# Designing a minibinder against an allophanate hydrolase C-terminal domain-containing protein

Target sequence: MKELFVNGTLMRGLELHSNLSDAEFIGEFKTAPCYRLYSIDDIHPGMYEIASDETNGVSVAGEIYRMSDECWAKVESGEPPYLYCGPVKLDDGRTVDGILFPREKAEGIHKDISDLGDWRIYEASKA

Starting binder: MSEESRRLWKEVMDILYRNGKKRLYKWFRLAAKYLPIDELIEYLKRKIRYLKSQLPEDVYKKVKKKMKKLIKRLEKER

In silico complex, binder last:
């Protein structure tokens, strides 16, 4: 069983949540304040951890699910380009697997939405 | 991309759209827009495996055949 932090379209009420039908919802969580959040052509978010000597990080809102290795493989194989699974620090001191996006593919290219820190809020702000 | 590769690409995209794969359609558009050709080829190879669980067998066999043709052409054109 693996736990996964998600901050985009896999969250409850969003387009891809059905891919988590076999996963257990654990709760709502936030990352430690060391991340930046981008909108990737308004299709999905992209999140990366800032360098240790930078101070412009934010906490990003998301959800944690517990799932089988089979369910995990489905989630990973179905991801859009450049999204990957990697370690994510939570504001409660834990490190869990989460969905990340390479800094060099986001910064200077896509829209920075870090001030909102929440993909759900961003999606709602466009309505 | 050559005209033939674009035609094959469009055929694959049409199959995804007509079979209700709206999200995969969007992701393939992102891949075509942002991935260098070598990364696009590898992305398509991975998605052939993924699509097996996402489509009825007859549709899957059809799209897999077209995607393999597309990949071969992209490999020659890079």
């Amino acid at each position: 069983m693996k736990e996964l932090f998600v901050n985009g379209t896999l969250m409850r009420g969003l387009e891809l949540h059905s891919n988590l039908s076999d996963a257990e919802f654990i709760g709502e969580f936030k990352t430690a304040p060391c991340y930046r959040l981008y909108s990737i052509d308004d299709i999905h978010p992209g999140m990366y951890e800032i360098a240790s000597d930078e101070t412009n990080g934010v906490s990003v809102a998301g959800e944690i699910y517990r799932m089988s290795d089979e369910c995990w493989a489905k989630v990973e194989s179905g991801e859009p380009p450049y999204l990957y699974c990697g370690p994510v620090k939570l504001d409660d001191g834990r490190t869990v697997d989460g969905i990340l996006f390479p800094r060099e593919k986001a910064e200077g290219i896509h829209k920075d939405i870090s001030d909102l820190g929440d993909w759900r809020i961003y999606e709602a702000s466009k309505a | 991309m050559s005209e033939e590769s674009r035609r094959l690409w469009k055929e694959v995209m049409d199959i995804l759209y007509r079979n209700g794969k709206k999200r995969l359609y969007k992701w393939f558009r992102l891949a075509a827009k942002y991935l260098p050709i070598d990364e696009l080829i590898e992305y398509l190879k991975r998605k052939i495996r993924y699509l097996k669980s996402q489509l009825p067998e007859d549709v899957y066999k059809k799209v897999k055949k077209k995607m393999k043709k597309l990949i071969k052409r992209l490999e020659k054109e890079r």

Every structure and outcome here comes from computation, and no affinity has been measured.

## Mutant 1

A quick check on changing the binder's tyrosine 50 to phenylalanine: gain, loss or wash?

Prediction: A wash, so the starting design remains the incumbent, the best design so far.

Either ring on helix 3 rests against the target's Ser77 and Gly78, suggesting that the hydroxyl adds little here. Elsewhere, the binder's Arg23 loses a hydrogen bond to the backbone of the target's Ile43, with no evident net cost.

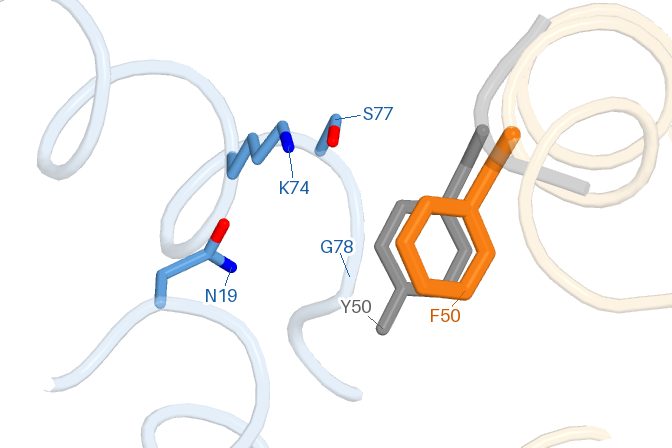
Tyrosine 50 to phenylalanine near the target's Ser77 and Gly78, with the old side chain gray, the new one orange and target residues blue. The close-ups each come from a single predicted structure, whose polar contacts are dashed; the discussion ignores those that don't recur across predictions.

## Mutant 2

How would arginine 23 to lysine change the binder's engagement with the target?

Prediction: It weakens engagement.

Arg23, on helix 2, forms a salt bridge with the target's Glu15, lies against Glu15 and Leu16, and hydrogen-bonds to the Ile43 backbone. The mutant cannot be placed reliably. Lysine keeps the charge, so the loss of arginine's broad, flat end may be responsible.

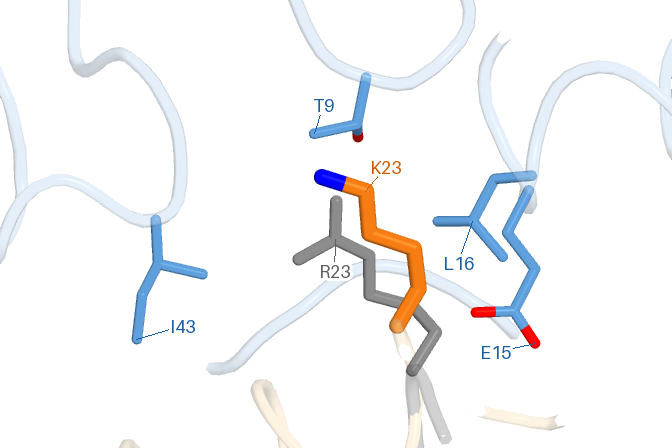
Arginine 23 to lysine, with the target's Glu15, Leu16 and Ile43.

## Mutant 3

What effect does leucine 35 to aspartate have on binding?

Prediction: Unfavourable; binding suffers.

From the loop between helices 2 and 3, Leu35 covers the target's Pro81 and Tyr82. With aspartate, the binding geometry becomes uncertain. A short, charged side chain is probably costly to strip of water against these rings.

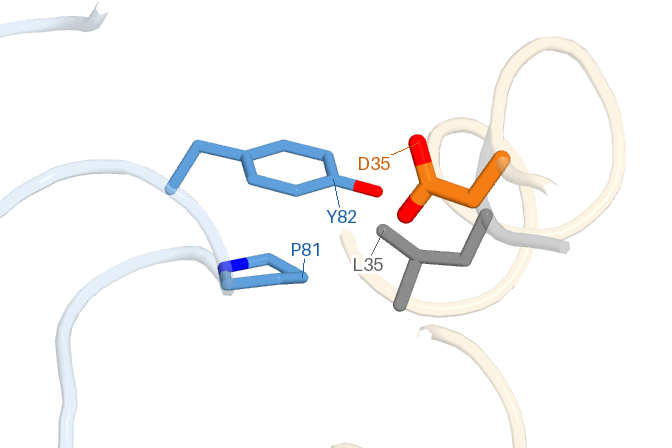
Leucine 35 to aspartate beside the target's Pro81 and Tyr82.

## Mutant 4

Is the tyrosine 43 to methionine mutant a stronger binder than the incumbent, or a weaker one?

Prediction: A much weaker one.

The binder's Tyr43, on helix 3, sits against the target's Pro80 and Pro81. Aromatic faces pair well with proline rings, an arrangement that flexible methionine presumably cannot reproduce. No dependable model of the complex emerges.

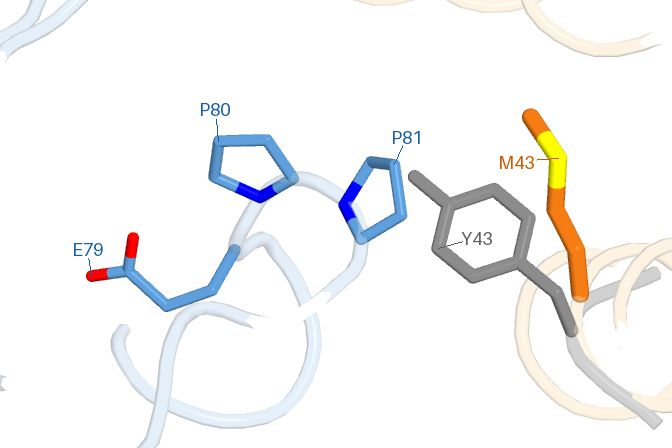
Tyrosine 43 to methionine, overlaid on the incumbent's pose near the target's Pro80 and Pro81.

## Mutant 5

If glutamate 39 to lysine went into the binder, would the complex be more or less stable?

Prediction: Far less stable.

Glu39, on helix 3, hydrogen-bonds to the target's Tyr82, and the mutant finds no convincing placement. Lysine cannot accept a hydrogen bond from tyrosine as a carboxylate does. The charge reversal may also disturb this lysine-rich binder.

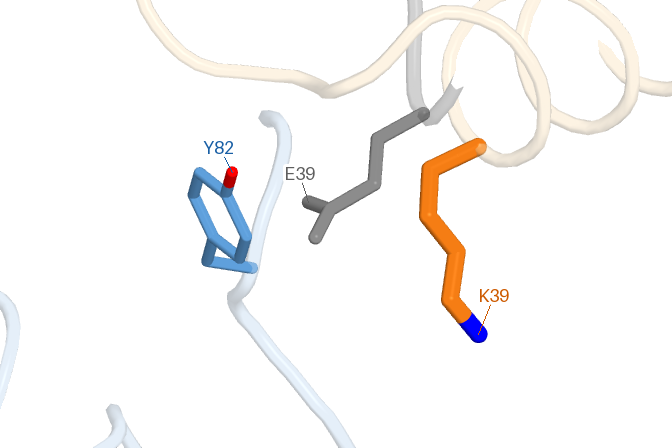
Glutamate 39 to lysine opposite the target's Tyr82.

## Mutant 6

Does tyrosine 43 to phenylalanine improve binding?

Prediction: No, it makes binding worse.

A ring remains available for the target's Pro80 and Pro81, yet the docking is unreliable. The loss is smaller than with methionine, which suggests that both the ring and the hydroxyl contribute.

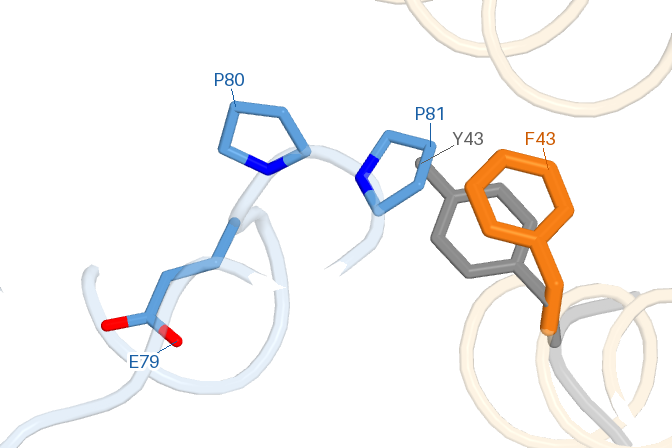
Tyrosine 43 to phenylalanine, with the target's Glu79, Pro80 and Pro81.

## Mutant 7

Is leucine 30 to serine a gain, a loss or a wash?

Prediction: A loss.

Leu30 projects from helix 2 onto the target's Asp41, Ile43 and Pro81. Small, polar serine would likely leave this largely nonpolar patch uncovered, and the mutant's position on the target is unresolved.

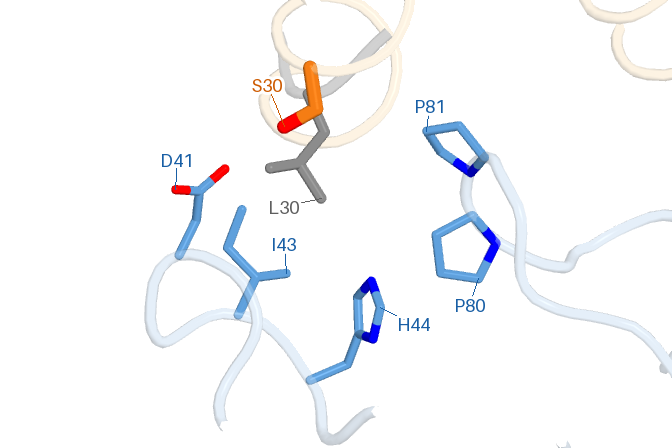
Leucine 30 to serine among the target's Asp41, Ile43 and Pro81.

## Mutant 8

How would leucine 35 to glutamine change engagement with the target?

Prediction: It strengthens engagement, and this mutant becomes the incumbent.

Gln35 lies against the target's Pro81 and Tyr82 just as leucine does, while the binder's Arg23 loses its hydrogen bond to the target's Ile43 backbone. These contacts do not explain the gain. Glutamine is neutral and longer than aspartate, so it may preserve the packing while offering a polar tip to water.

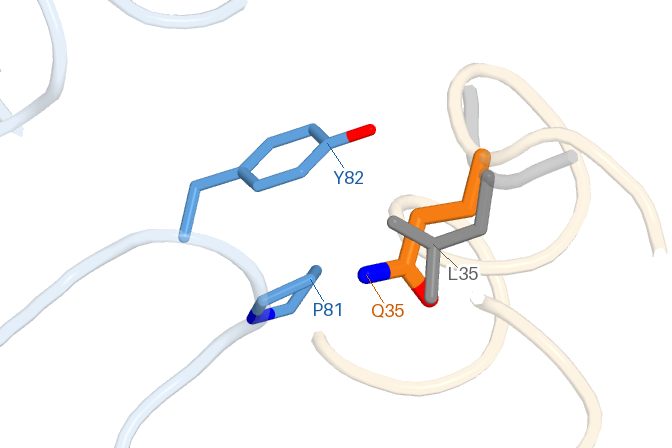
Leucine 35 to glutamine next to the target's Pro81 and Tyr82.

## Mutant 9

How does leucine 30 to threonine affect binding?

Prediction: Very unfavourably.

The mutant has no trustworthy bound arrangement. Like serine, threonine is polar and probably too short to span the target's Ile43 and Pro81. Its branching close to the backbone is also a poor fit for a helix.

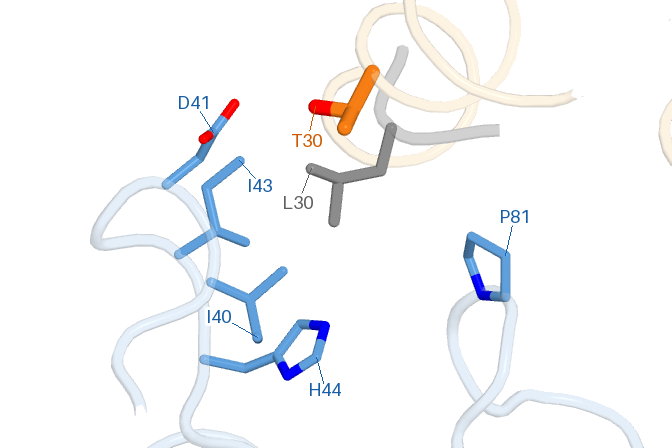
Leucine 30 to threonine, superimposed on the incumbent's pose by the target's Asp41, Ile43 and Pro81.

## Mutant 10

Does glutamine 54 to leucine give a stronger binder than the incumbent, or a weaker one?

Prediction: Neither; it binds about equivalently, and the incumbent stays.

Neither side chain at this helix 3 position touches the target consistently, so the added hydrophobic surface apparently has no partner.

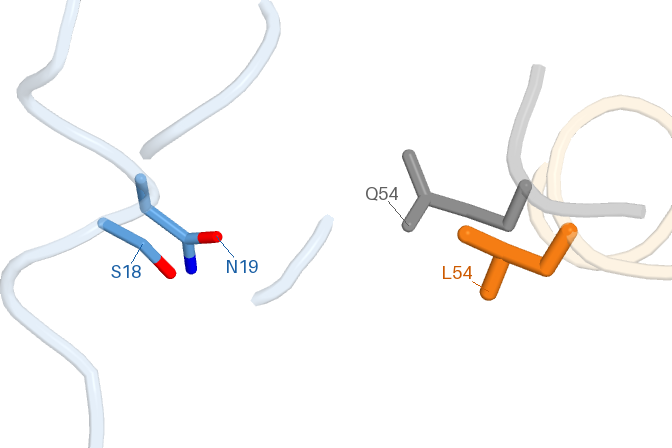
Glutamine 54 to leucine, shown with the target's Ser18 and Asn19.

## Mutant 11

With tyrosine 43 to leucine in the binder, would the complex be more or less stable?

Prediction: Much less stable.

In the incumbent, Tyr43 hydrogen-bonds to the backbone of the target's Glu79 as well as covering Pro80 and Pro81. Leucine has neither a hydroxyl nor a flat face, which may be why no clear binding mode survives.

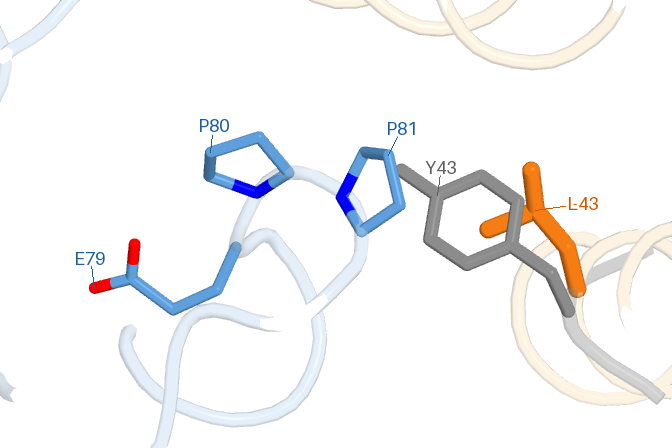
Tyrosine 43 to leucine, overlaid on the incumbent's pose beside the target's Glu79, Pro80 and Pro81.

## Mutant 12

Does arginine 23 to phenylalanine improve binding?

Prediction: Yes, and the replacement joins Gln35 in a new incumbent.

Arg23 touches the target's Glu15 and Leu16, holding Glu15 by a salt bridge and a hydrogen bond to its backbone. Phe23 gives up both polar links and settles against the target's Gly13, Leu14 and Glu15. Together with the lysine result, this suggests that a flat packing surface matters more here than positive charge.

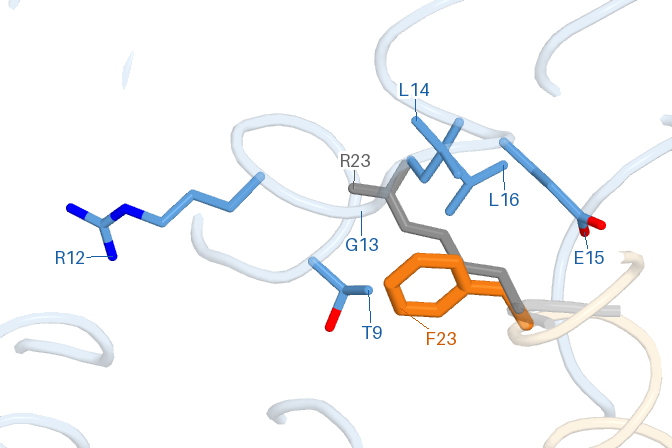
Arginine 23 to phenylalanine along the target's Gly13, Leu14, Glu15 and Leu16.

## Mutant 13

A quick check on tyrosine 34 to serine: gain, loss or wash?

Prediction: A large loss.

Tyr34, at the end of helix 2, hydrogen-bonds to the target's Asp41 and presses against Asp41, Ile109 and His110. Serine keeps a hydroxyl but probably lacks the reach and bulk for either role. The modelled complex becomes unreliable.

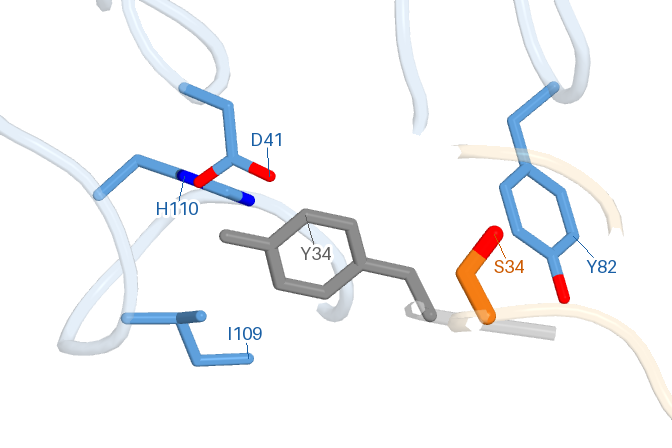
Tyrosine 34 to serine, with the target's Asp41, Ile109 and His110.

## Mutant 14

What would leucine 24 to asparagine do to engagement with the target?

Prediction: It weakens engagement greatly.

Leu24 hydrogen-bonds to the target's Glu15 through its own backbone, which asparagine could also do, so that contact does not explain why the mutant lacks a credible placement. Asparagine is a poor helix former and may unsettle helix 2 or the binder's core.

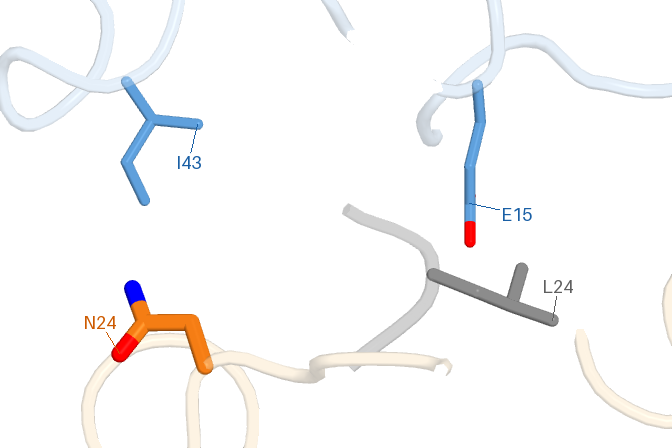
Leucine 24 to asparagine, superimposed on the incumbent's pose near the target's Glu15 and Ile43.

## Mutant 15

How would you characterise the effect of lysine 47 to leucine on binding?

Prediction: Strongly unfavourable.

Lys47 reaches from helix 3 to hydrogen-bond with the backbone of the target's Ser77 and Glu79. An amino group suits the exposed carbonyls at the end of a target helix, and leucine offers them no donor. That likely explains why the mutant's orientation is left in doubt.

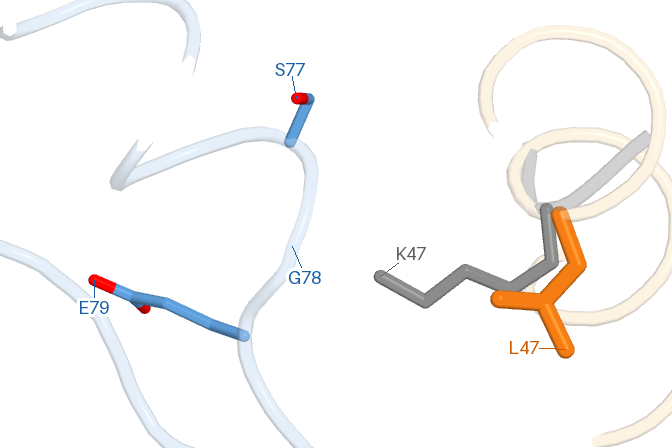
Lysine 47 to leucine, overlaid on the incumbent's pose by the target's Ser77, Gly78 and Glu79.

## Mutant 16

Is the tyrosine 43 to isoleucine mutant stronger or weaker than the incumbent?

Prediction: A far weaker binder.

Isoleucine cannot match tyrosine's hydrogen bond to the target's Glu79 backbone or its flat contact with Pro80 and Pro81, and it yields no reliable complex. As with methionine and leucine, hydrophobicity alone appears insufficient.

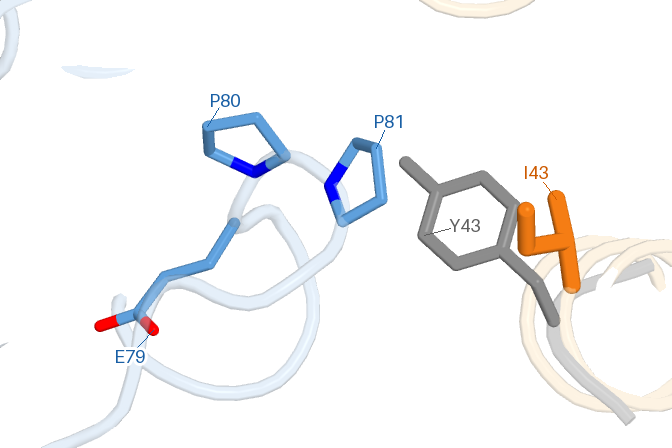
Tyrosine 43 to isoleucine, superimposed on the incumbent's pose with the target's Glu79, Pro80 and Pro81.

## Mutant 17

If tryptophan 27 to leucine went into the binder, would the complex be more or less stable?

Prediction: Far more stable, making this mutant the incumbent.

Trp27, on helix 2, contacts the target's Thr9, Ile43 and Pro80 and hydrogen-bonds to the Gly78 backbone. Leu27 touches only Pro80, but its neighbours rearrange. The binder's Phe23 trades the target's Leu14 for Leu16 and Ile43, and the binder's Leu30 gains the target's Ile40. Meanwhile, the binder's Tyr43 loses its links to the target's Glu79 and Pro80. The smaller side chain plausibly lets helix 2 seat better as a whole.

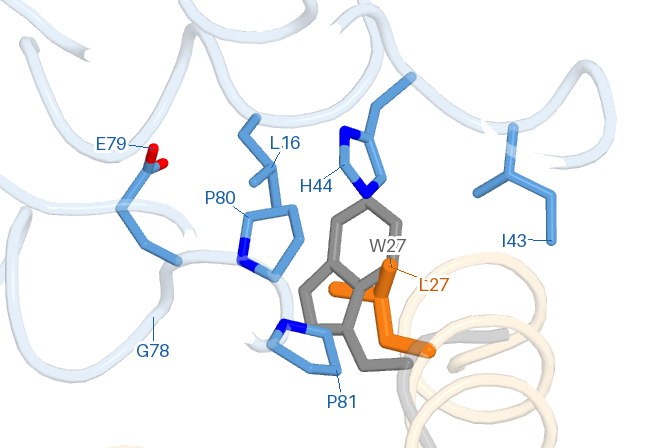
Tryptophan 27 to leucine amid the target's Leu16, Ile43, Gly78 and Pro80.

## What this target wants from a binder

The best design overall carries three replacements: leucine 35 to glutamine, arginine 23 to phenylalanine and tryptophan 27 to leucine. It is predicted to bind far better than the starting design, with a confidently modelled interface.

Final binder: MSEESRRLWKEVMDILYRNGKKFLYKLFRLAAKYQPIDELIEYLKRKIRYLKSQLPEDVYKKVKKKMKKLIKRLEKER

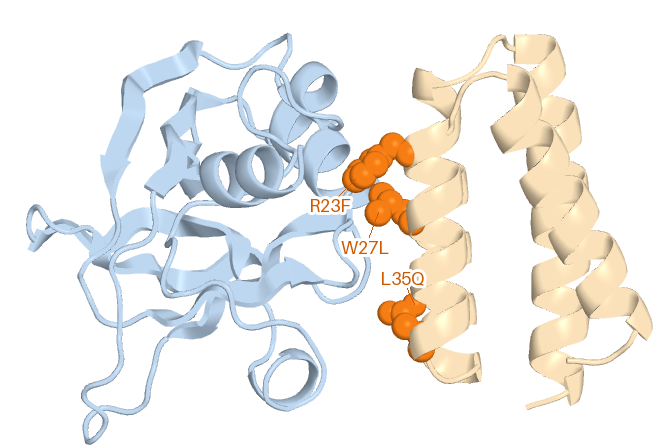
The final complex, with the target pale blue, the binder pale orange and the replaced side chains as orange spheres.

On the binder's helix 2, the predictions favor a nonpolar stripe: Phe23 against the target's Thr9, Glu15, Leu16 and Ile43, a compact Leu27 on Pro80, and Leu30 across Ile40, Asp41, Ile43 and Pro81. The binder's Tyr34 supplies a ring for the target's His110 and a hydroxyl for Asp41, which also forms a salt bridge with the binder's untested Lys33.

In the loop and helix 3, they favor neutral Gln35 over the target's Pro81 and Tyr82, Glu39 as a hydrogen-bond partner for Tyr82, Tyr43 against Pro81, and Lys47 as a donor to the Ser77 and Glu79 backbone. Binder positions 50 and 54 tolerate the single replacement tried at each.

The predictions argue against lysine at binder positions 23 or 39, asparagine at 24, short polar residues at 30 or 34, aspartate at 35 and leucine at 47. Every alternative to tyrosine tried at 43 fares worse, especially those without a ring. With Phe23 present, tryptophan at 27 is also best avoided, even though it touches more of the target than leucine does.